Edits to a minibinder against a DjlA N-terminal domain-containing protein

The target was a co-chaperone DjlA N-terminal domain-containing protein from Bacteroidota, possibly a single domain of it.

Target sequence: MDIVTRKQLNILIQLAEADKHFSTLERERIFEIAKKRNFPLEAVKDLIKTPEPIGSFGALSNDQKFEYLYSCIDLMLIDEKIFDSEIIFCIDIAIKLGFKKNVVIFLKDEIHNYPMADLKRMVFERYT

Starting binder sequence: GIERELRELAEEGEDNEDIVVTAKRLLKLLRETEREDNKEVLEELRTRVEIMRDIAEVFEDEADEEDRELFRKLREKAEELIEFVEEKLS

In silico complex, binder last:
Amino acid sequence: MDIVTRKQLNILIQLAEADKHFSTLERERIFEIAKKRNFPLEAVKDLIKTPEPIGSFGALSNDQKFEYLYSCIDLMLIDEKIFDSEIIFCIDIAIKLGFKKNVVIFLKDEIHNYPMADLKRMVFERYT
Amino acid sequence: GIERELRELAEEGEDNEDIVVTAKRLLKLLRETEREDNKEVLEELRTRVEIMRDIAEVFEDEADEEDRELFRKLREKAEELIEFVEEKLS
Repeated sequence: MDIVTRKQLNILIQLAEADKHFSTLERERIFEIAKKRNFPLEAVKDLIKTPEPIGSFGALSNDQKFEYLYSCIDLMLIDEKIFDSEIIFCIDIAIKLGFKKNVVIFLKDEIHNYPMADLKRMVFERYT
Repeated sequence: GIERELRELAEEGEDNEDIVVTAKRLLKLLRETEREDNKEVLEELRTRVEIMRDIAEVFEDEADEEDRELFRKLREKAEELIEFVEEKLS
């Protein structure tokens, strides 16, 4: 079982539950990540039932750190409703990943305006 | 068929947003499958229906007694849709 994927899914599940509205659209995105990475459905169910503490990310590559951040913002925006609890959660994750907190608002506003590669470059240039 | 049954489940479960959204997602996937002949696109559609089947399974496990039967039926319709996609792939 891929520990990098497990940690990512754990974070995303907890983000989706941050406002107590784990929507079908959020579930679809999370299950899509799991399926394409061959992560077992039963392990996803376990994380939903018993969320794990969010630990440190020191072992992640820069590409993986950006992927975690990007997926959090993408999930937050998926259902057209953005709650303060989700923004606060994303800021906590961004700081733990080593980014400046303002990266969350930047990505929230710009995620659909630039290709992912450009966003990644801007994030590492401006918000680390 | 599958289309009518999904519409009926959305109506019966109209007070539960997750039932309505799951049913509508499956209806969209059914319509896309009906129109699609490209094998690679059909394989992606099968994957997406499998995801919705898994979601319905989780909802079934979590649901109150009133909604559990409706989520079970949604899971079963997703399984039928997977079979339909597989028939087109064969």

All structures and binding outcomes here were predicted by computer, not measured.

The first mutant combined I55A and F59H in the binder's third helix, where I55 had rested against the target's R27, E28 and F31, and F59 against its T24 and R27. Predicted binding was reduced. The binder docked differently, with A55 only grazing the target and H59 hydrogen bonding to its T24. Lost nonpolar surface may have loosened the fit, and the starting design remained the parent sequence.

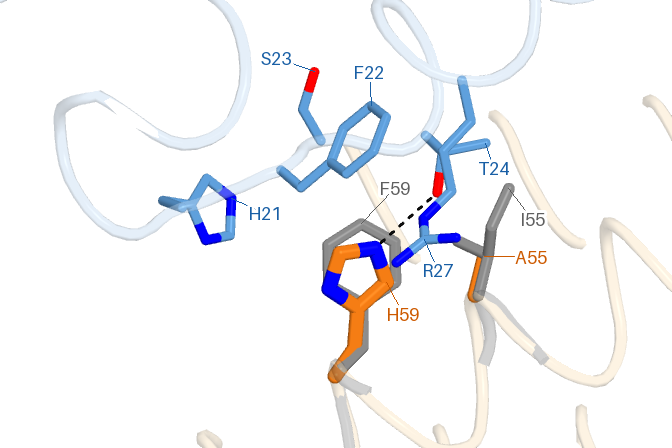
F59H and I55A near target S23, T24 and R27, with the old binder laid onto the new pose; old side chains are gray, new ones orange and target residues blue. The close-ups each come from a single predicted structure, whose polar contacts are dashed; the description keeps to bonds found in a majority of the models.

D18P and V58W came next. D18, in helix 2, had hydrogen bonded to target T24, while V58, in helix 3, lay against target F31 and K45. Predicted affinity fell. W58 reached target I48, but proline could not supply the hydrogen bond, and binder E57 lost its salt bridge to target K45. These polar losses possibly outweighed the added packing.

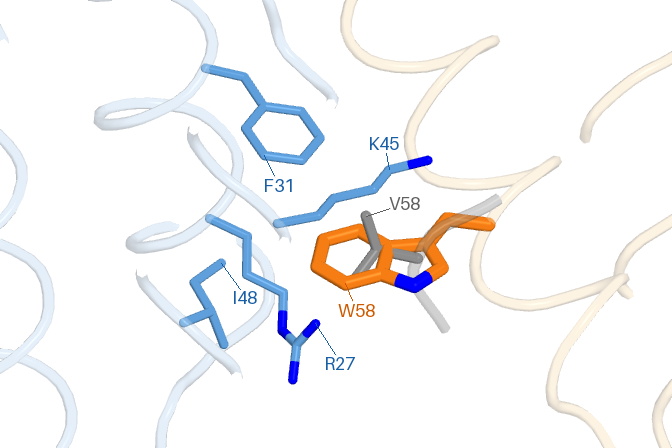
V58W beside target F31, K45 and I48.

Another mutant paired I51L with E62I. In helix 3, I51 had packed against the target's E28, F31, E32 and K35, and E62 had formed a salt bridge with its R27. Predicted binding was greatly reduced. No reliable complex emerged, so the altered shape at 51 and the lost charge at 62 both remained suspects.

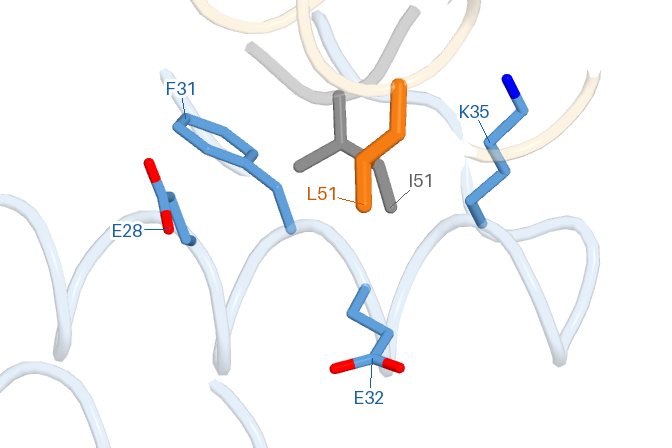
I51L among target E28, F31, E32 and K35.

I55T and V58T placed hydroxyl groups in two side chains that had packed on target F31. This mutant was predicted to bind more tightly and became the parent sequence. T55 settled against target T24 and R27, while T58 hydrogen bonded to that arginine and still touched the phenylalanine. Binder D18 also gained hydrogen bonds to target H21 and T24. Threonine, branched like the old residues but partly polar, probably suited a surface mixing aromatic and charged groups.

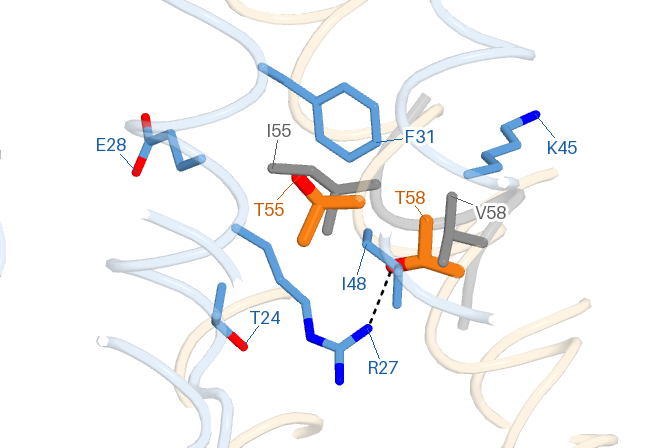
I55T and V58T near target T24, R27 and F31.

R25K was then joined with the reversion T58V. R25, in helix 2, had touched target L25 and formed a salt bridge with target E28, and T58 had bonded to target R27. Predicted affinity fell sharply. Lysine kept the salt bridge, but valine could not make the hydrogen bond, and binder D18 and T22 lost bonds too. This suggested a role for the hydroxyl at 58, although R25K may have contributed.

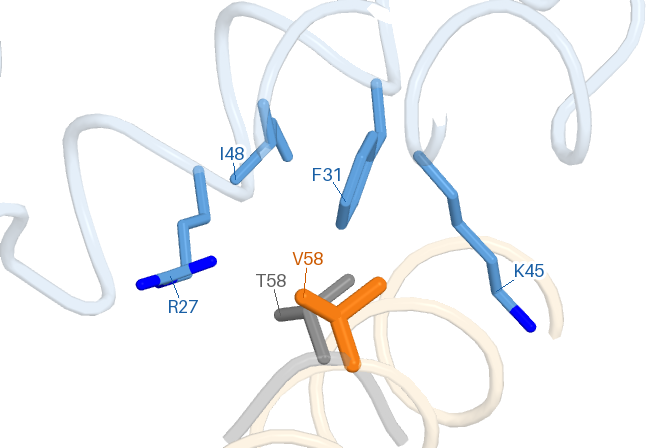
T58V near target R27, F31 and K45.

D18M and F59Y altered the binder's hydrogen bonds to target H21 and T24 and its packing on target S23, T24 and R27, respectively. The mutant was far inferior by the score. It had no dependable docking arrangement, plausibly in part because methionine could not replace the carboxylate's bonds.

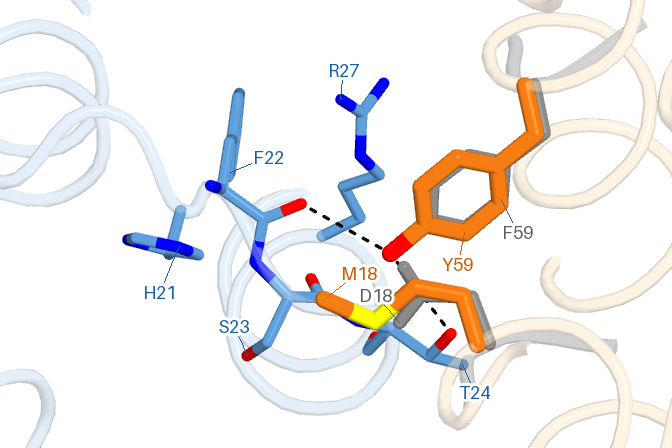
F59Y and D18M near target H21, S23, T24 and R27.

E17K reversed a helix 2 charge that had paired with target K81, and I51E put an acid where isoleucine had met target E28, F31 and E32. Together they were predicted to be strongly deleterious. The model found no convincing pose, perhaps because each edit brought like charges together.

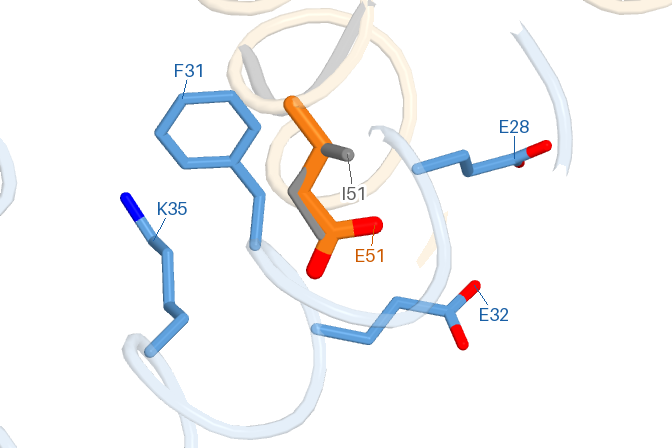
I51E, laid onto the earlier design's pose, near target E28, F31 and E32.

The single edit M52H replaced a helix 3 methionine that had leaned on target E28. Predicted binding was much reduced. Histidine kept that contact and even added a hydrogen bond, while binder R25 left target L25. The contacts did not readily explain so large a loss, though the rigid, polar ring may have fitted less well than a flexible chain.

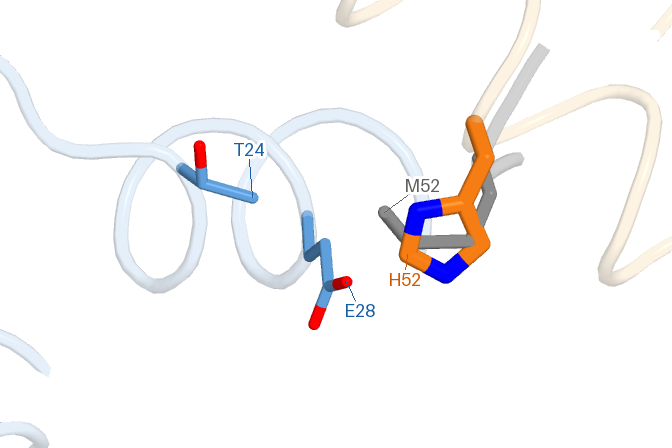
M52H beside target T24 and E28.

In the mutant carrying L26E and T55A, the helix 2 leucine had made no steady target contact, whereas the threonine had packed on target T24 and R27. Predicted affinity dropped steeply. No trustworthy complex formed. Alanine offered less packing surface, and the glutamate may have disturbed the binder's own fold.

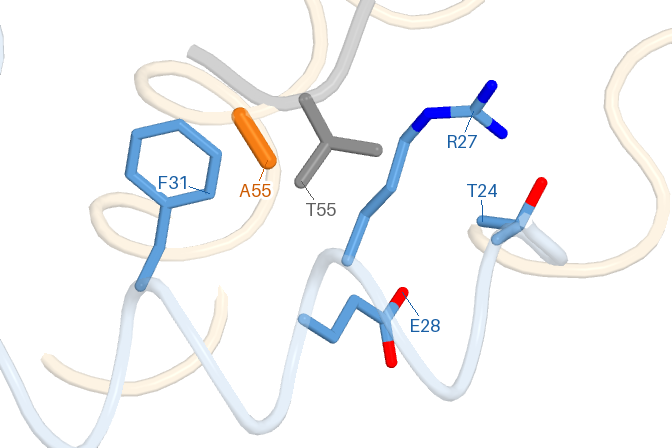
T55A near target T24, R27, E28 and F31.

I51R and F59Q exchanged two nonpolar residues, one lying on target E28, F31 and E32, the other on target S23, T24 and R27. The mutant was predicted to bind far more weakly. Its placement was uncertain, suggesting that a charge complementary to the nearby glutamates could not make up for the combined loss of hydrophobic packing.

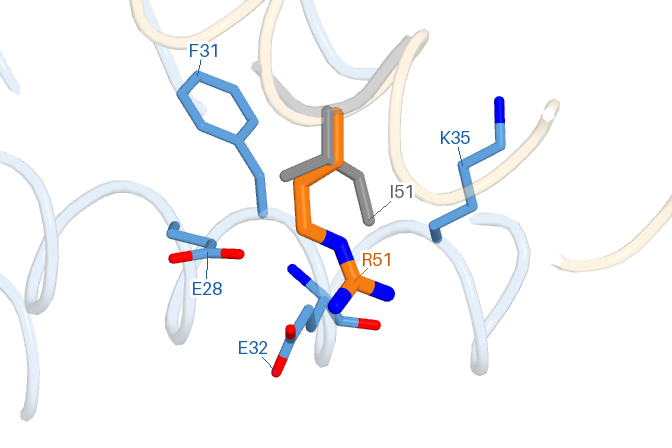
I51R, laid onto the earlier design's pose, near target E28, F31 and E32.

D18S shortened the residue bonded to target H21 and T24, while F59W enlarged the ring beside target S23, T24 and R27. Predicted binding was greatly reduced. W59 hydrogen bonded to target T24, but S18 scarcely reached it, and binder I51 and T55 each lost packing. Serine was probably too short, and tryptophan may have displaced its neighbors.

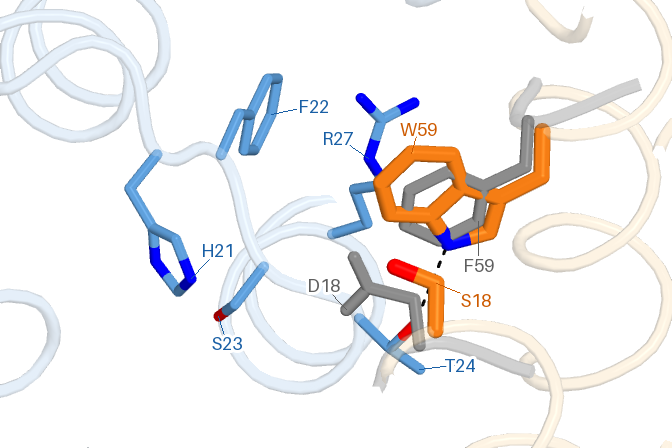
F59W and D18S near target H21, S23, T24 and R27.

E17S and T55H changed the binder's partner for target K81 and the small residue against target T24 and R27. This pair was predicted to be highly deleterious. With no credible pose to inspect, a missing salt bridge and crowding by histidine were both possible causes.

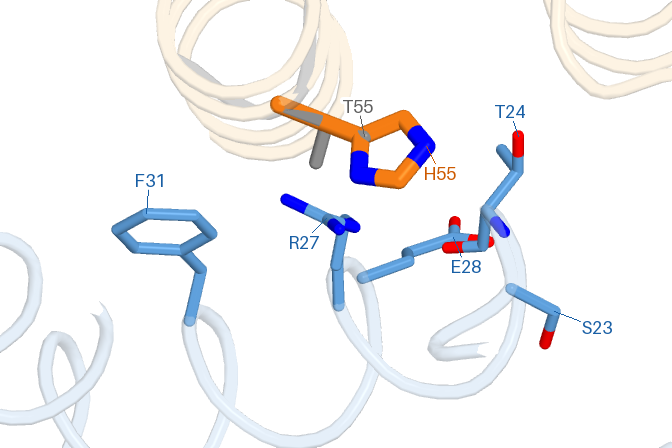
T55H, laid onto the earlier design's pose, near target T24, R27 and F31.

E50V, alone, removed a helix 3 glutamate that had formed a salt bridge with target K35. Predicted affinity rose, and this mutant became the parent sequence. V50 only brushed target L41, and binder E57 no longer sat close to the like-charged target E42. The contacts offered no firm explanation, but the salt bridge was evidently dispensable in the model.

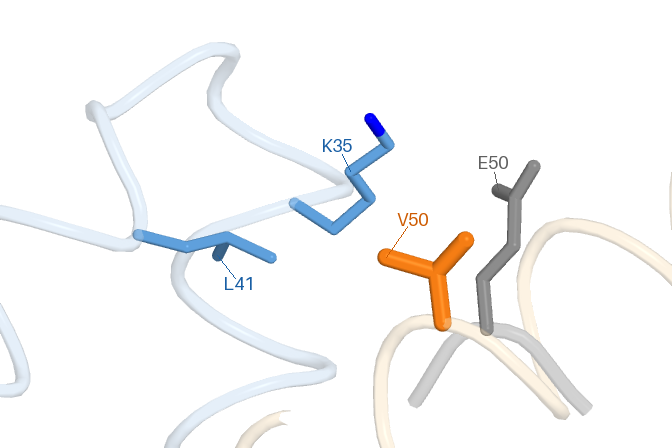
E50V near target K35 and L41.

F59Y by itself added a hydroxyl to the ring lying on target S23, T24 and R27. The mutant was predicted to bind much more weakly. Tyrosine hydrogen bonded to target F22 and T24, but binder D18 lost bonds to that same threonine. The hydroxyl apparently competed with the aspartate for a site it had served better.

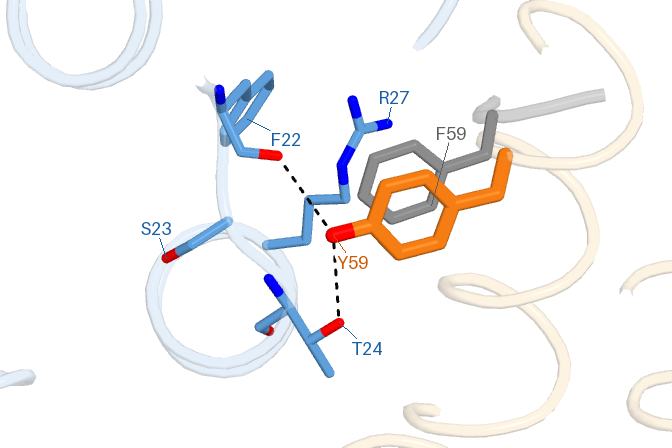
F59Y beside target F22, S23, T24 and R27.

D18F and R25W put aromatic rings in helix 2, in place of the hydrogen bonds to target H21 and T24 and the salt bridge to target E28. Predicted affinity fell sharply. The binder found no well-defined position, probably because large hydrophobic rings were poor partners for these polar groups.

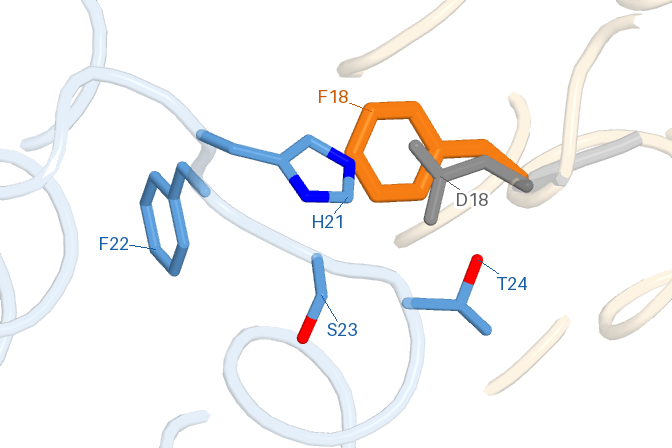
D18F, laid onto the earlier design's pose, near target H21, S23 and T24.

D18M, again replacing the aspartate bonded to target H21 and T24, was combined with D54Q in helix 3. D54 had touched target F31 and formed a salt bridge with target K45. The mutant was far inferior by the score. The binder moved to another site, with M18 on target I88 and I91 and Q54 on target I54, consistent with D18 having anchored the original pose.

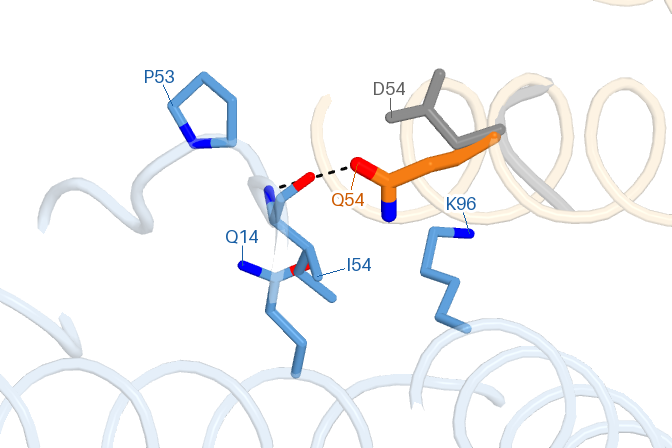
D54Q near target Q14, P53, I54 and K96, with the old binder laid onto the new pose.

R25H and D54A changed the residues forming salt bridges with target E28 and K45, respectively. Predicted binding was improved, and both edits entered the parent sequence. H25 hydrogen bonded to target E28, A54 still packed on target F31, and binder D18 gained contact with target S23. Alanine may have spared the cost of burying a charge beside an aromatic ring, though neither edit was tested alone.

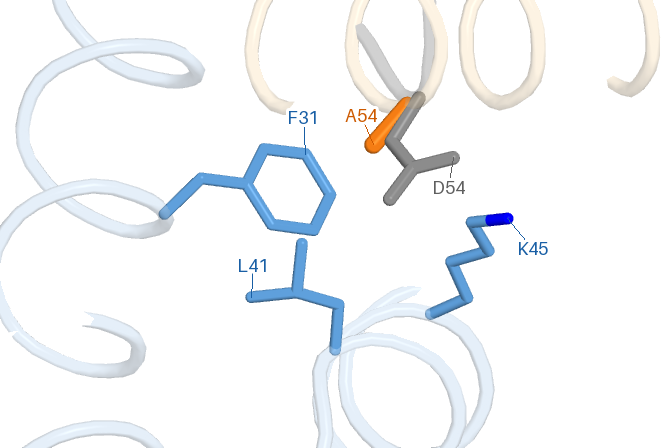
D54A near target F31, L41 and K45.

V21I lengthened a helix 2 residue touching target T24, and F59I replaced the ring on target S23, T24 and R27. Predicted binding was essentially unchanged, so the parent sequence was retained. I21 additionally reached target L25, and I59 kept contact with target T24 and R27. Position 59 thus seemed to need nonpolar character more than an aromatic ring, unless V21I masked a loss.

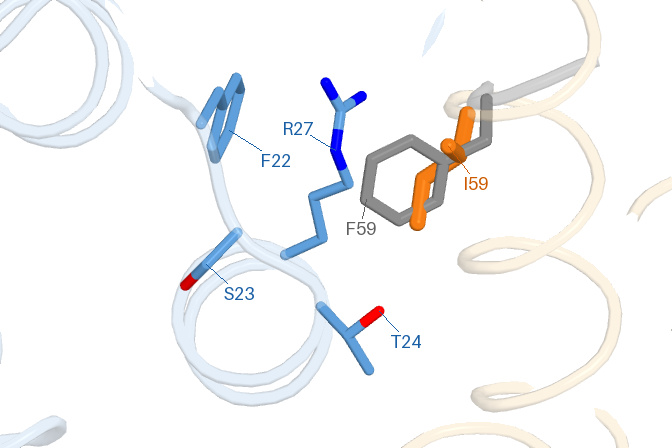
F59I near target S23, T24 and R27.

The best design carried R25H, E50V, D54A, I55T and V58T. It had a confidently modelled interface and was predicted to bind far more tightly than the starting design.

Final binder sequence: GIERELRELAEEGEDNEDIVVTAKHLLKLLRETEREDNKEVLEELRTRVVIMRATAETFEDEADEEDRELFRKLREKAEELIEFVEEKLS

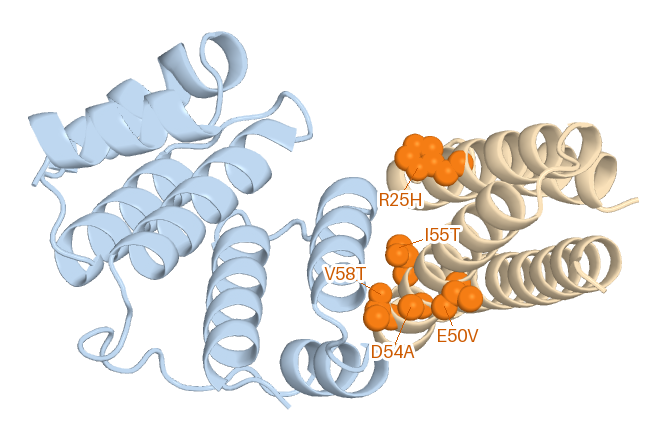
The final complex, with the target pale blue, the binder pale orange and side chains that differ from the start as orange spheres.

Overall, the predictions favored aspartate at binder position 18, hydrogen bonding to target H21 and T24, and threonines at 55 and 58 against target R27. They favored nonpolar packing by I51 on target E28, F31 and E32, by M52 on target E28, and by phenylalanine, or perhaps isoleucine, at 59. Histidine at 25 with alanine at 54, and valine at 50, were preferred to the original charged residues. The binder's E17 and E62, which had paired with target K81 and R27, seemed worth keeping, though neither was changed alone.

The predictions disfavored mutants that replaced D18, charged position 51, put histidine at 52, alanine or histidine at 55, or a hydrogen-bonding side chain at 59. Most of that evidence came from paired edits, but the single edits showed that an added hydrogen bond could accompany weaker predicted binding, and a lost salt bridge tighter.